# Design review: a nanobody against a DUF4279 protein

The target is a DUF4279 domain-containing protein from Nitratireductor pacificus, and the sequence used may be just one domain of it. The site is a surface of beta strands with their adjoining loops, and the binder is a 113-residue nanobody.

Target sequence: MHSWVAMLDGESTFLNADLVLCSDEDIAGFSGGLVEQGFLLLFNGPWEGGPGAYRSVLELDHPADDAHFVPVIENMLAVLEALSGDRRRLWDGLVARELDLGFEAGGATPDRSWRLPQALVARIAAAGLDLTVTIYTRSSDAP

Starting nanobody: DVQLVESGGGLVQPGGSLRLSCAASESLSSFPVVAWYRQGPGEQRELVAVIFRNGETNYADSVKGRFTISRDNAKNMVYLLMSNLRPEDTAVYYCNRSETGPWGQGTQVTVSS

Backbone model:
């Protein structure tokens, strides 16, 4: 059976686990410390229209495959859980802390599931992170 | 080894317009952030405009109201529409998904009378 699904990337996929931090002060120094721990800094700077005056966006680089969904989150949490002293206080005082899990919607089949084990959910909450799930749709054309 | 390739630079008179293009080697949906940076002669690279995957944008104060960043996910393209160009906009322009590199070759914009 020939399936046109093979001509259209058919499966939903996990894209990124992004750490979004909002602060009333510029946190470039804090974010730089996370880069030293293996994070990729995607954006840091003033931000209007959101919580706080500044936004910093980071992620851990990982191979593009679904096997890294839980491991990338665990690795991120391990770094955040190791924060101490002034860095821990800065983290606790951030205006907002968000873990944004990004997915790309696939075609008709198959259905896909990504599971966050209970223990992992508890660690996300203990770190003080809001959890956002963002599903991006494919579009053919959009000016 | 994701690549973002810049194009569309050139020589333009003050007050003119250019549109820069940033072509991605894979789906833009995998890029939470794409941004344009520029580096003038002897200067540090600076952020010009940023667009997030959800459509939010931000601009450096020096270009607000003159530049517009946009993304076309179907074509895997990010654009920077530059209007009312000034000599101080002369720079090599880069697009990137990260503030730390790696950087492409960029595209030269020269604003000269």
């Amino acid at each position: 059976m020939h399936s046109w699904v093979a001509m259209l990337d058919g499966e939903s996929t996990f894209l990124n686990a992004d750490l979004v931090l909002c602060s009333d002060e510029d946190i470039a120094g804090f974010s730089g410390g996370l880069v030293e721990q293996g994070f990729l800094l995607l954006f840091n700077g003033p931000w209007e229209g959101g919580p706080g005056a500044y936004r910093s966006v980071l992620e851990l680089d990982h191979p593009a495959d679904d096997a890294h969904f839980v491991p990338v989150i665990e690795n991120m949490l391990a770094v955040l859980e190791a924060l101490s002293g002034d860095r821990r206080r800065l983290w606790d005082g951030l205006v907002a802390r968000e873990l944004d899990l990004g997915f790309e919607a696939g075609g008709a089949t198959p259905d896909r599931s990504w599971r966050l084990p209970q223990a992992l959910v508890a660690r996300i909450a203990a770190a003080g992170l809001d959890l956002t799930v963002t599903i991006y749709t494919r579009s053919s054309d959009a000016p | 080894d994701v690549q973002l390739v810049e194009s569309g630079g050139g020589l333009v008179q003050p007050g003119g317009s250019l549109r820069l293009s940033c072509a991605a080697s894979e789906s833009l949906s995998s890029f939470p952030v794409v941004a344009w940076y520029r580096q003038g002669p002897g200067e540090q690279r600076e952020l010009v405009a940023v667009i997030f995957r959800n459509g939010e944008t931000n601009y450096a104060d020096s270009v607000k109201g003159r530049f517009t960043i946009s993304r076309d996910n179907a074509k895997n393209m990010v654009y920077l529409l530059m209007s009312n160009l000034r000599p101080e906009d002369t720079a090599v322009y880069y697009c990137n998904r990260s503030e730390t590199g790696p950087w492409g070759q960029g595209t030269q914009v020269t604003v000269s009378s």

Residues are numbered sequentially along each chain, not by an antibody scheme. Nothing here is measured in a lab: the structures and the effect of each mutation are computed predictions.

One side of the target's site presents the hydrophobic Leu41, Leu42, Phe43, Trp47 and Val57, together with Arg55. The other is more polar, with Asn16, Tyr136 and the acids Asp18, Glu59, Asp100 and Glu104. Each step mutates the reference, meaning the best design so far, and is compared with it. The starting nanobody is the first reference.

## CDR1 and CDR2 around target Leu42, Phe43 and Trp47

Step 1 changes Pro32 to Val in CDR1 and Phe52 to Tyr in CDR2, and predicted affinity falls sharply. Pro32 rests against target Asn16, Asp18 and Leu42, and valine loses Asn16. Phe52 sits among target Phe43, Trp47, Arg55 and Val57, and tyrosine loses Phe43. The added hydroxyl may shift the ring within this mostly hydrophobic patch, but either mutation could be responsible.

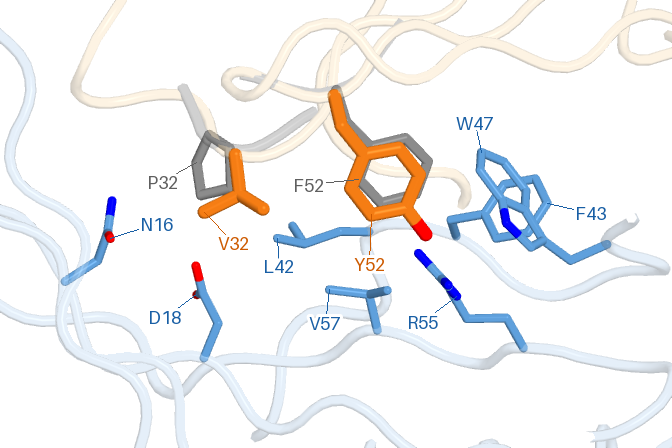
Phe52 to Tyr and Pro32 to Val, with old side chains in gray, new ones in orange and target residues, including Asn16, Leu42, Phe43 and Trp47, in blue. Each close-up shows one of several predicted models, with close polar atoms joined by dashes; the discussion ignores those that don't recur across predictions.

Step 2 makes three CDR2 mutations, Val50 to Tyr, Phe52 to Val and Asn58 to Lys, which are predicted to weaken binding greatly. In the reference, Val50 touches target Phe43, while Asn58 lies against target Trp47 and hydrogen-bonds to the backbone of Pro46. The variant cannot be placed reliably, so its contacts are unknown. Enlarging position 50 while shrinking position 52 plausibly spoils the fit around the target's aromatic rings.

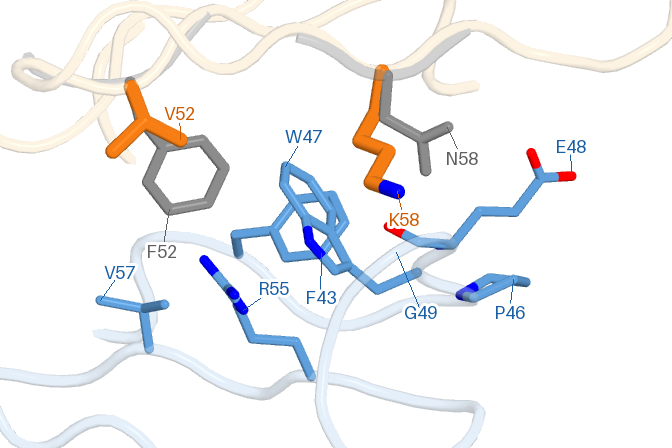
Phe52 to Val and Asn58 to Lys, with the variant laid onto the earlier design's pose beside target Phe43, Pro46 and Trp47.

## CDR1 and CDR2 around target Asn16, Glu104 and Tyr136

Step 3, Ser27 to Lys in CDR1, is predicted to strengthen binding. Serine hardly reaches target Glu104, whereas the longer, positive lysine forms a salt bridge with it. That gain seems to outweigh the nearby like charge of target Arg138. Elsewhere, binder Thr100 meets target Val35, and binder Arg53 loses its salt bridge to target Asp18. This variant becomes the reference.

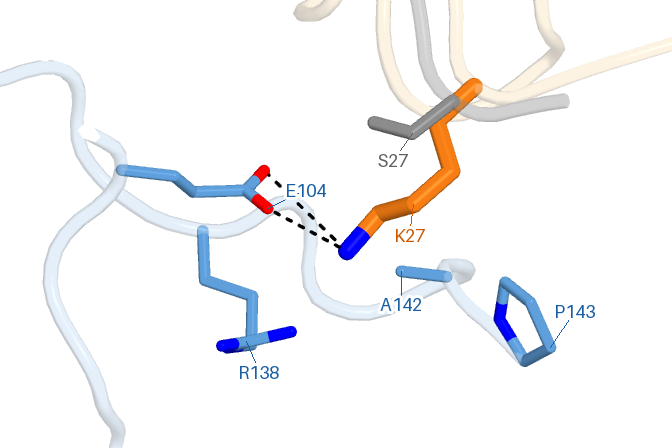
Ser27 to Lys, beside target Glu104 and Arg138.

Step 4 pairs Glu26 to Gln in CDR1 with Arg53 to Ser in CDR2, and the predicted effect is negative. Position 26 has no lasting contact in either form, which points to position 53. Arginine hydrogen-bonds to target Asn16 and Tyr136, but the short serine keeps only Tyr136. Binder Pro32 also loses target Asn16, and new packing of CDR1 against target Glu104 and Tyr136 does not appear to compensate.

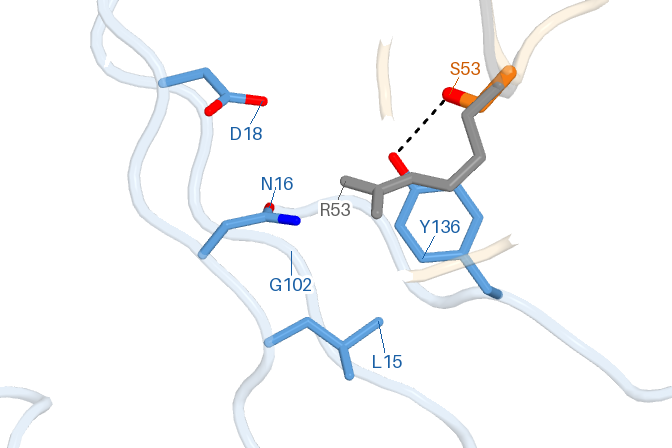
Arg53 to Ser, with target Asn16, Asp18 and Tyr136.

In step 5, Pro32 to Gly is predicted to be harmful. Proline's packing gives way to faint contact with target Asp18, Leu42 and Glu59. Binder Arg53 regains its bridge to target Asp18 but loses its hydrogen bond to Asn16, and binder Asn58 picks up target Phe43. Having no side chain, glycine probably leaves a gap and may also loosen CDR1.

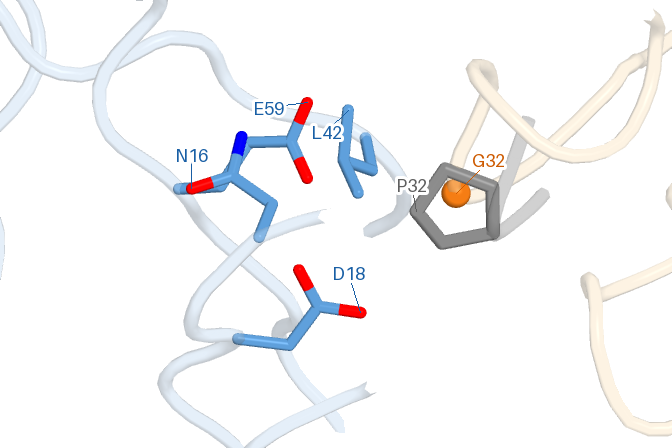
Pro32 to Gly, near target Asn16, Asp18, Leu42 and Glu59.

Step 6 changes Ser29 to Thr in CDR1 and Asn54 to Gly in CDR2, leaving predicted affinity about the same. Threonine retains a hydroxyl and keeps serine's hydrogen bond to target Glu104. Position 54 only grazes the target near Tyr136, before and after. Neither mutation is carried forward.

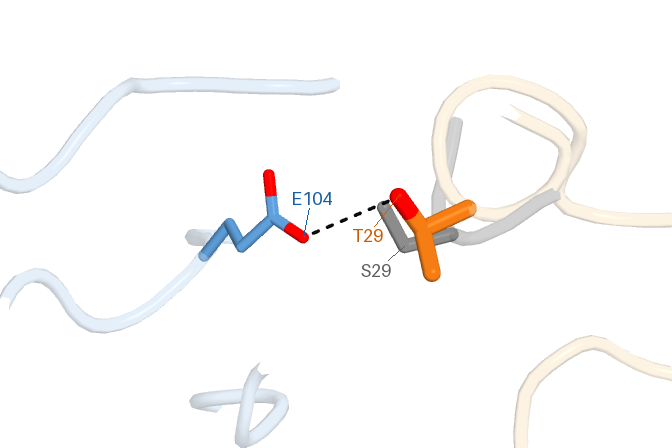
Ser29 to Thr, next to target Glu104.

## Across the sheet, from target Leu41 and Phe43 to Asp100

Step 7 combines Ser29 to Gly, Asn58 to Tyr and, in CDR3, Glu99 to Trp, with a strongly negative predicted effect. Glu99 pairs its backbone with that of target Leu41, lies along Phe43 and hydrogen-bonds to the backbone of Asn44. No dependable pose emerges for the variant. The large rings may crowd this strand, and glycine lacks the hydroxyl that serine offers target Glu104, but these causes cannot be separated.

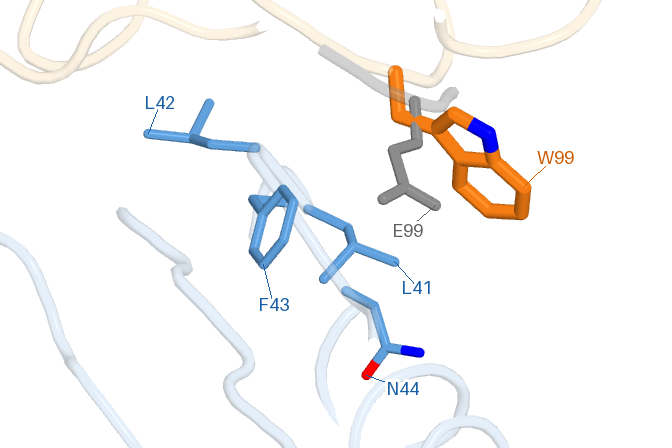
Glu99 to Trp, along target Leu41, Leu42, Phe43 and Asn44.

With Arg53 to His alone, in step 8, predicted affinity falls. Histidine rests on target Thr134 and Tyr136, and binder Ser29 also gains contact with that tyrosine, but arginine's hydrogen bonds to target Asn16 and Tyr136 are gone. Packing seems a poor substitute for a long side chain with a hydrogen-bonding tip.

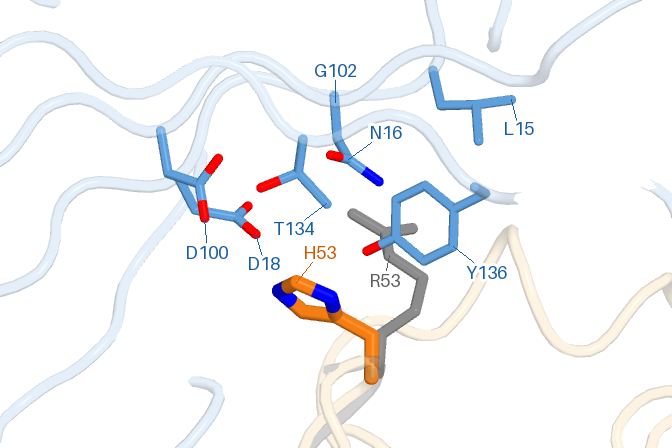
Arg53 to His, among target Asn16, Asp18, Thr134 and Tyr136.

Step 9, Val50 to Met, is predicted to weaken binding severely. Valine sits against target Phe43, and with methionine the complex is too uncertain to interpret. Since tyrosine here also accompanies a large loss in step 2, the space probably suits only a compact side chain.

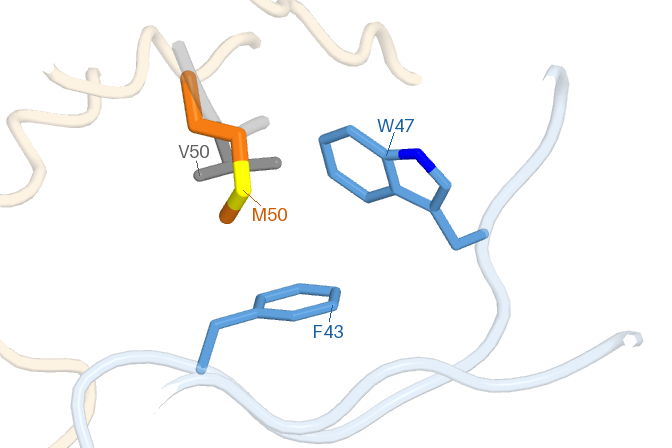
Val50 to Met, beside target Phe43 and Trp47.

Step 10 introduces Pro32 to Lys and Glu99 to Gln, and predicted affinity rises. Lys32 gives up target Asn16 and Leu42, runs along Asp18 and Val57, and forms a salt bridge with Asp100. Gln99 keeps the backbone pairing with target Leu41 and the contact with Phe43, though not those with Asn44. The backbone of binder Ser30 now bonds to target Asn16, and binder Arg53 again bridges to target Asp18. Both mutations make the binder more positive, which should suit an acidic site, but neither is tested alone. Both join Lys27 in the reference.

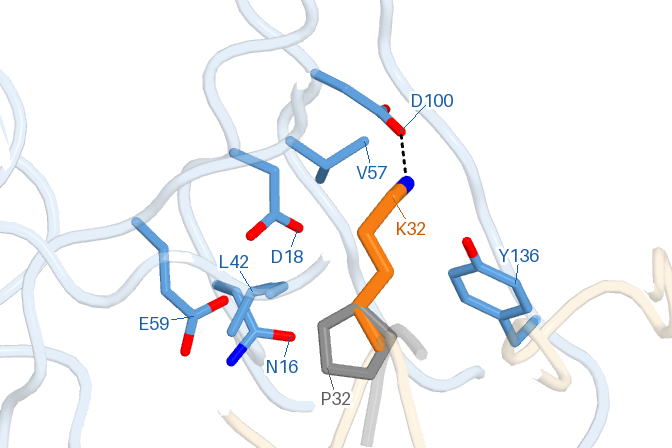
Pro32 to Lys, with target Asp18, Val57 and Asp100.

## CDR3 at target Glu59 and CDR1 at target Leu15

Step 11 changes the CDR3 neighbors Arg97 to Met and Ser98 to Gln, and is predicted to be very harmful. In the reference, Arg97 forms salt bridges with target Glu59 and Asp61, which uncharged methionine cannot make. Position 98 trades a hydrogen bond to the backbone of target Leu41 for packing against Leu42. Binder Arg53 also shifts, leaving target Leu15 and Asn16 and bridging to Glu104. The lost charge pairing is a plausible cause, though it is not isolated.

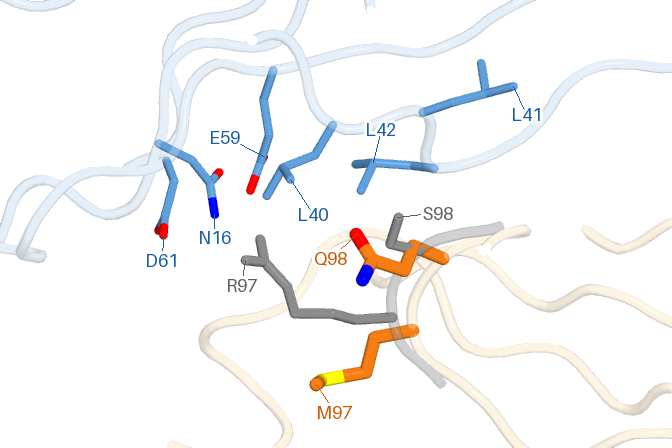
Arg97 to Met and Ser98 to Gln, near target Leu41, Leu42, Glu59 and Asp61.

Ser29 to Ala and Arg97 to Tyr make up step 12, where predicted affinity drops steeply. Alanine loses the hydrogen bond to target Glu104. Tyrosine merely brushes target Leu40 and Leu42, with nothing to replace the bridges to Glu59 and Asp61, and binder Arg53 loses its bridge to target Asp18. Another large loss with a neutral residue at 97 suggests that its charge matters.

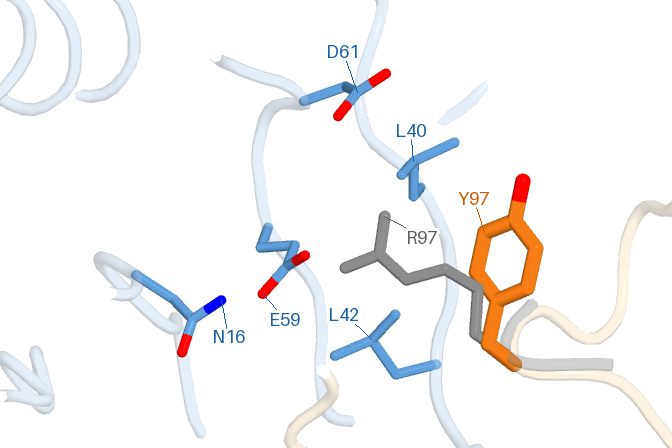
Arg97 to Tyr, with target Leu40, Leu42, Glu59 and Asp61.

Step 13 brings together Ser29 to Leu, Asn54 to Ile and Ser98 to Gln, and is predicted to be helpful. Leu29 exchanges serine's hydrogen bond for packing against target Leu15, Glu104 and Tyr136. Ile54 and Gln98 only skim the target, so burial of the leucine is the likeliest explanation, although it is not tested separately. Binder Arg53 gains a hydrogen bond to target Tyr136, while binder Arg97 loses target Asp61 but keeps Glu59. All three mutations enter the reference. Since Gln98 is tolerated here, Arg97 to Met looks the more likely cause in step 11.

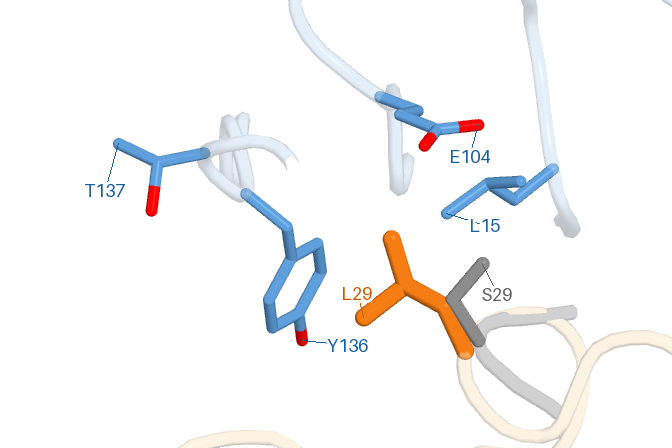
Ser29 to Leu, beside target Leu15, Glu104 and Tyr136.

## CDR2 and its neighbors, from target Trp47 to Asp18

Step 14 changes Leu29 to Phe, Phe52 to Leu and Arg53 to Lys, and binding is predicted to be much weaker. Leu52 retains only target Trp47 from the patch that phenylalanine covers. Lys53 turns to target Asp100 and Thr134, leaving Asn16, Asp18 and Tyr136. Phe29 moves from target Leu15 toward Thr137 and Arg138, and binder Lys27 loses its bridge to target Glu104. Each mutation keeps the hydrophobicity or charge of its position, so shape appears to matter too.

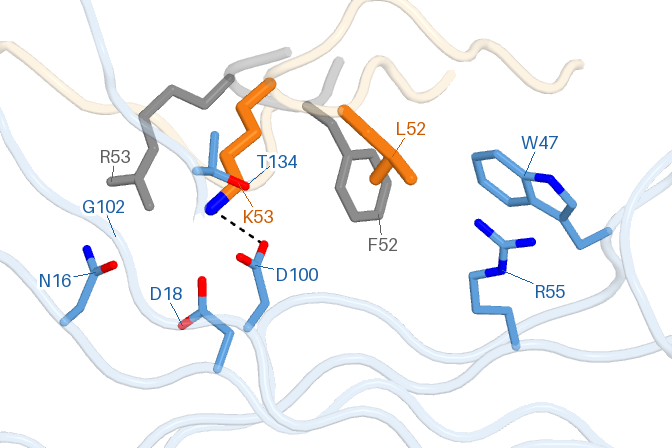
Arg53 to Lys and Phe52 to Leu, with target Asp18, Trp47, Asp100 and Thr134.

For step 15, Glu56 to Leu in CDR2, the predicted effect is negative. Both side chains lie against target Trp47, but only glutamate forms a salt bridge with Arg55. Binder Phe52 also loses contact with that arginine, suggesting that the bridge helps hold it against the ring.

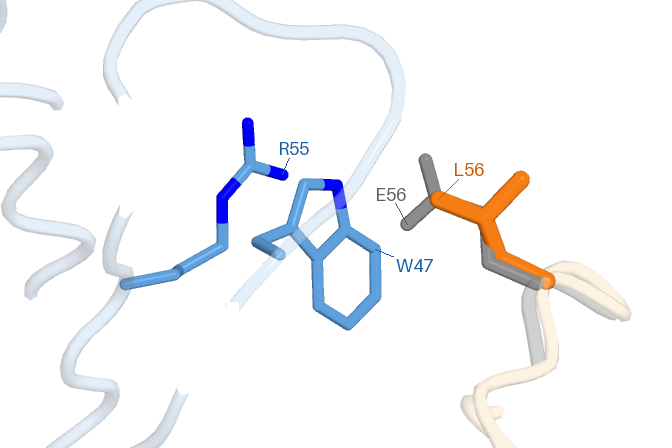
Glu56 to Leu, next to target Trp47 and Arg55.

Step 16 couples Ser30 to Val in CDR1 with Arg53 to Ile, and predicted affinity falls a long way. Position 30 loses its backbone hydrogen bond to target Asn16. Isoleucine still touches target Tyr136 but offers none of arginine's polar bonds. Binder Lys32 takes over the salt bridge to target Asp18, apparently without making up the loss.

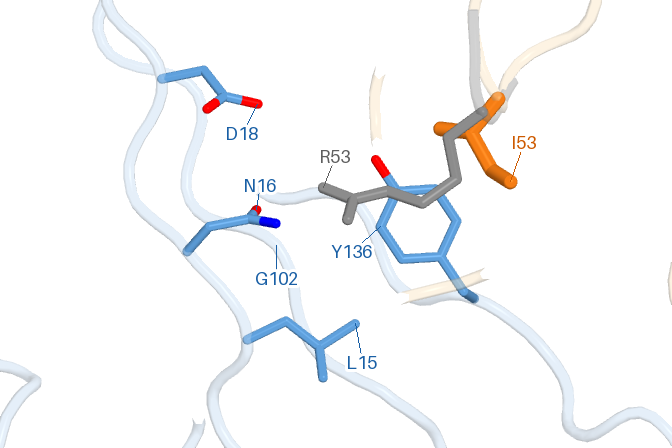
Arg53 to Ile, near target Asn16, Asp18 and Tyr136.

## The target strand at Leu41 and Leu42

In step 17, Arg53 to Leu, Asn58 to Ile and Gln99 to Lys are predicted to weaken binding greatly. Leu53 keeps only packing with target Tyr136. Ile58 touches target Phe43 and Trp47 but loses the hydrogen bond to Pro46. Lys99 preserves the backbone pairing with target Leu41, yet loses Phe43 and the bond to Asn44 that Gln99 makes in the current reference. Binder Ser30 also loses its bond to target Asn16, and binder Phe52 parts from target Val57, so the damage may be shared among several positions.

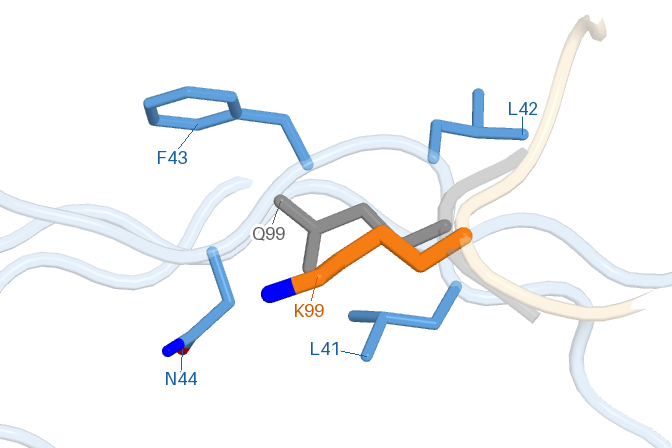
Gln99 to Lys, along target Leu41, Phe43 and Asn44.

Step 18 changes Val33 to Lys in CDR1 and Arg97 to Met, and the predicted effect is strongly negative. In the reference, Val33 rests on target Leu42 and Arg97 pairs with target Glu59. The variant has no trustworthy placement, so contacts cannot explain the result. Putting a charge against a leucine while removing one opposite an acid would be expected to be costly.

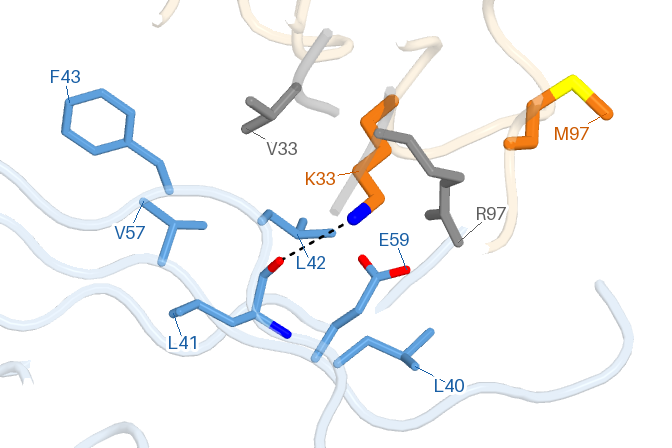
Val33 to Lys and Arg97 to Met, with target Leu42, Val57 and Glu59.

## The whole interface

The best design is the reference set in step 13. It carries Ser27 to Lys, Ser29 to Leu, Pro32 to Lys, Asn54 to Ile, Ser98 to Gln and Glu99 to Gln. Its predicted binding is far stronger than that of the starting nanobody, and its interface is modelled with confidence.

Final nanobody: DVQLVESGGGLVQPGGSLRLSCAASEKLLSFKVVAWYRQGPGEQRELVAVIFRIGETNYADSVKGRFTISRDNAKNMVYLLMSNLRPEDTAVYYCNRQQTGPWGQGTQVTVSS

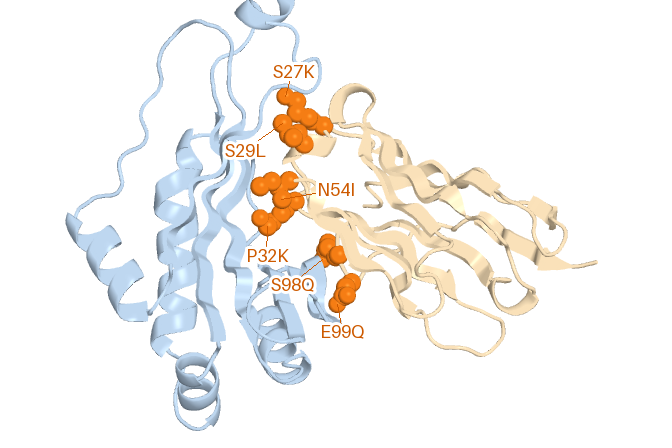
The whole final complex, with the target in pale blue, the binder in pale orange and the side chains that differ from the start as orange spheres.

On the polar side, the predictions favor long, positive side chains facing the target's acids: binder Lys27 at Glu104, Lys32 at Asp100, Arg53 at Asp18 and Arg97 at Glu59. Lys27 and Arg53 are supported by single mutations, the others only by combined ones. Arginine at 53 seems valuable especially for its hydrogen bonds to target Asn16 and Tyr136, and every variant replacing it, even with lysine, has lower predicted affinity. Binder position 29 appears to suit a leucine against target Leu15 and Tyr136, while position 54 looks permissive.

On the hydrophobic side, they favor a close fit: compact binder Val33 and Val50 on target Leu42 and Phe43, and binder Phe52 spanning target Phe43, Trp47 and Val57. Around these, binder Asn58 and Gln99 bond to the target's backbone, and binder Glu56 supplies a negative charge for target Arg55. The predictions argue against extra bulk at 50 and, less directly, against large rings at 58 and 99, a reshaped side chain at 52 or a charge at 33. They also disfavor glycine at 32 and removing the charge at 53, 56 or 97.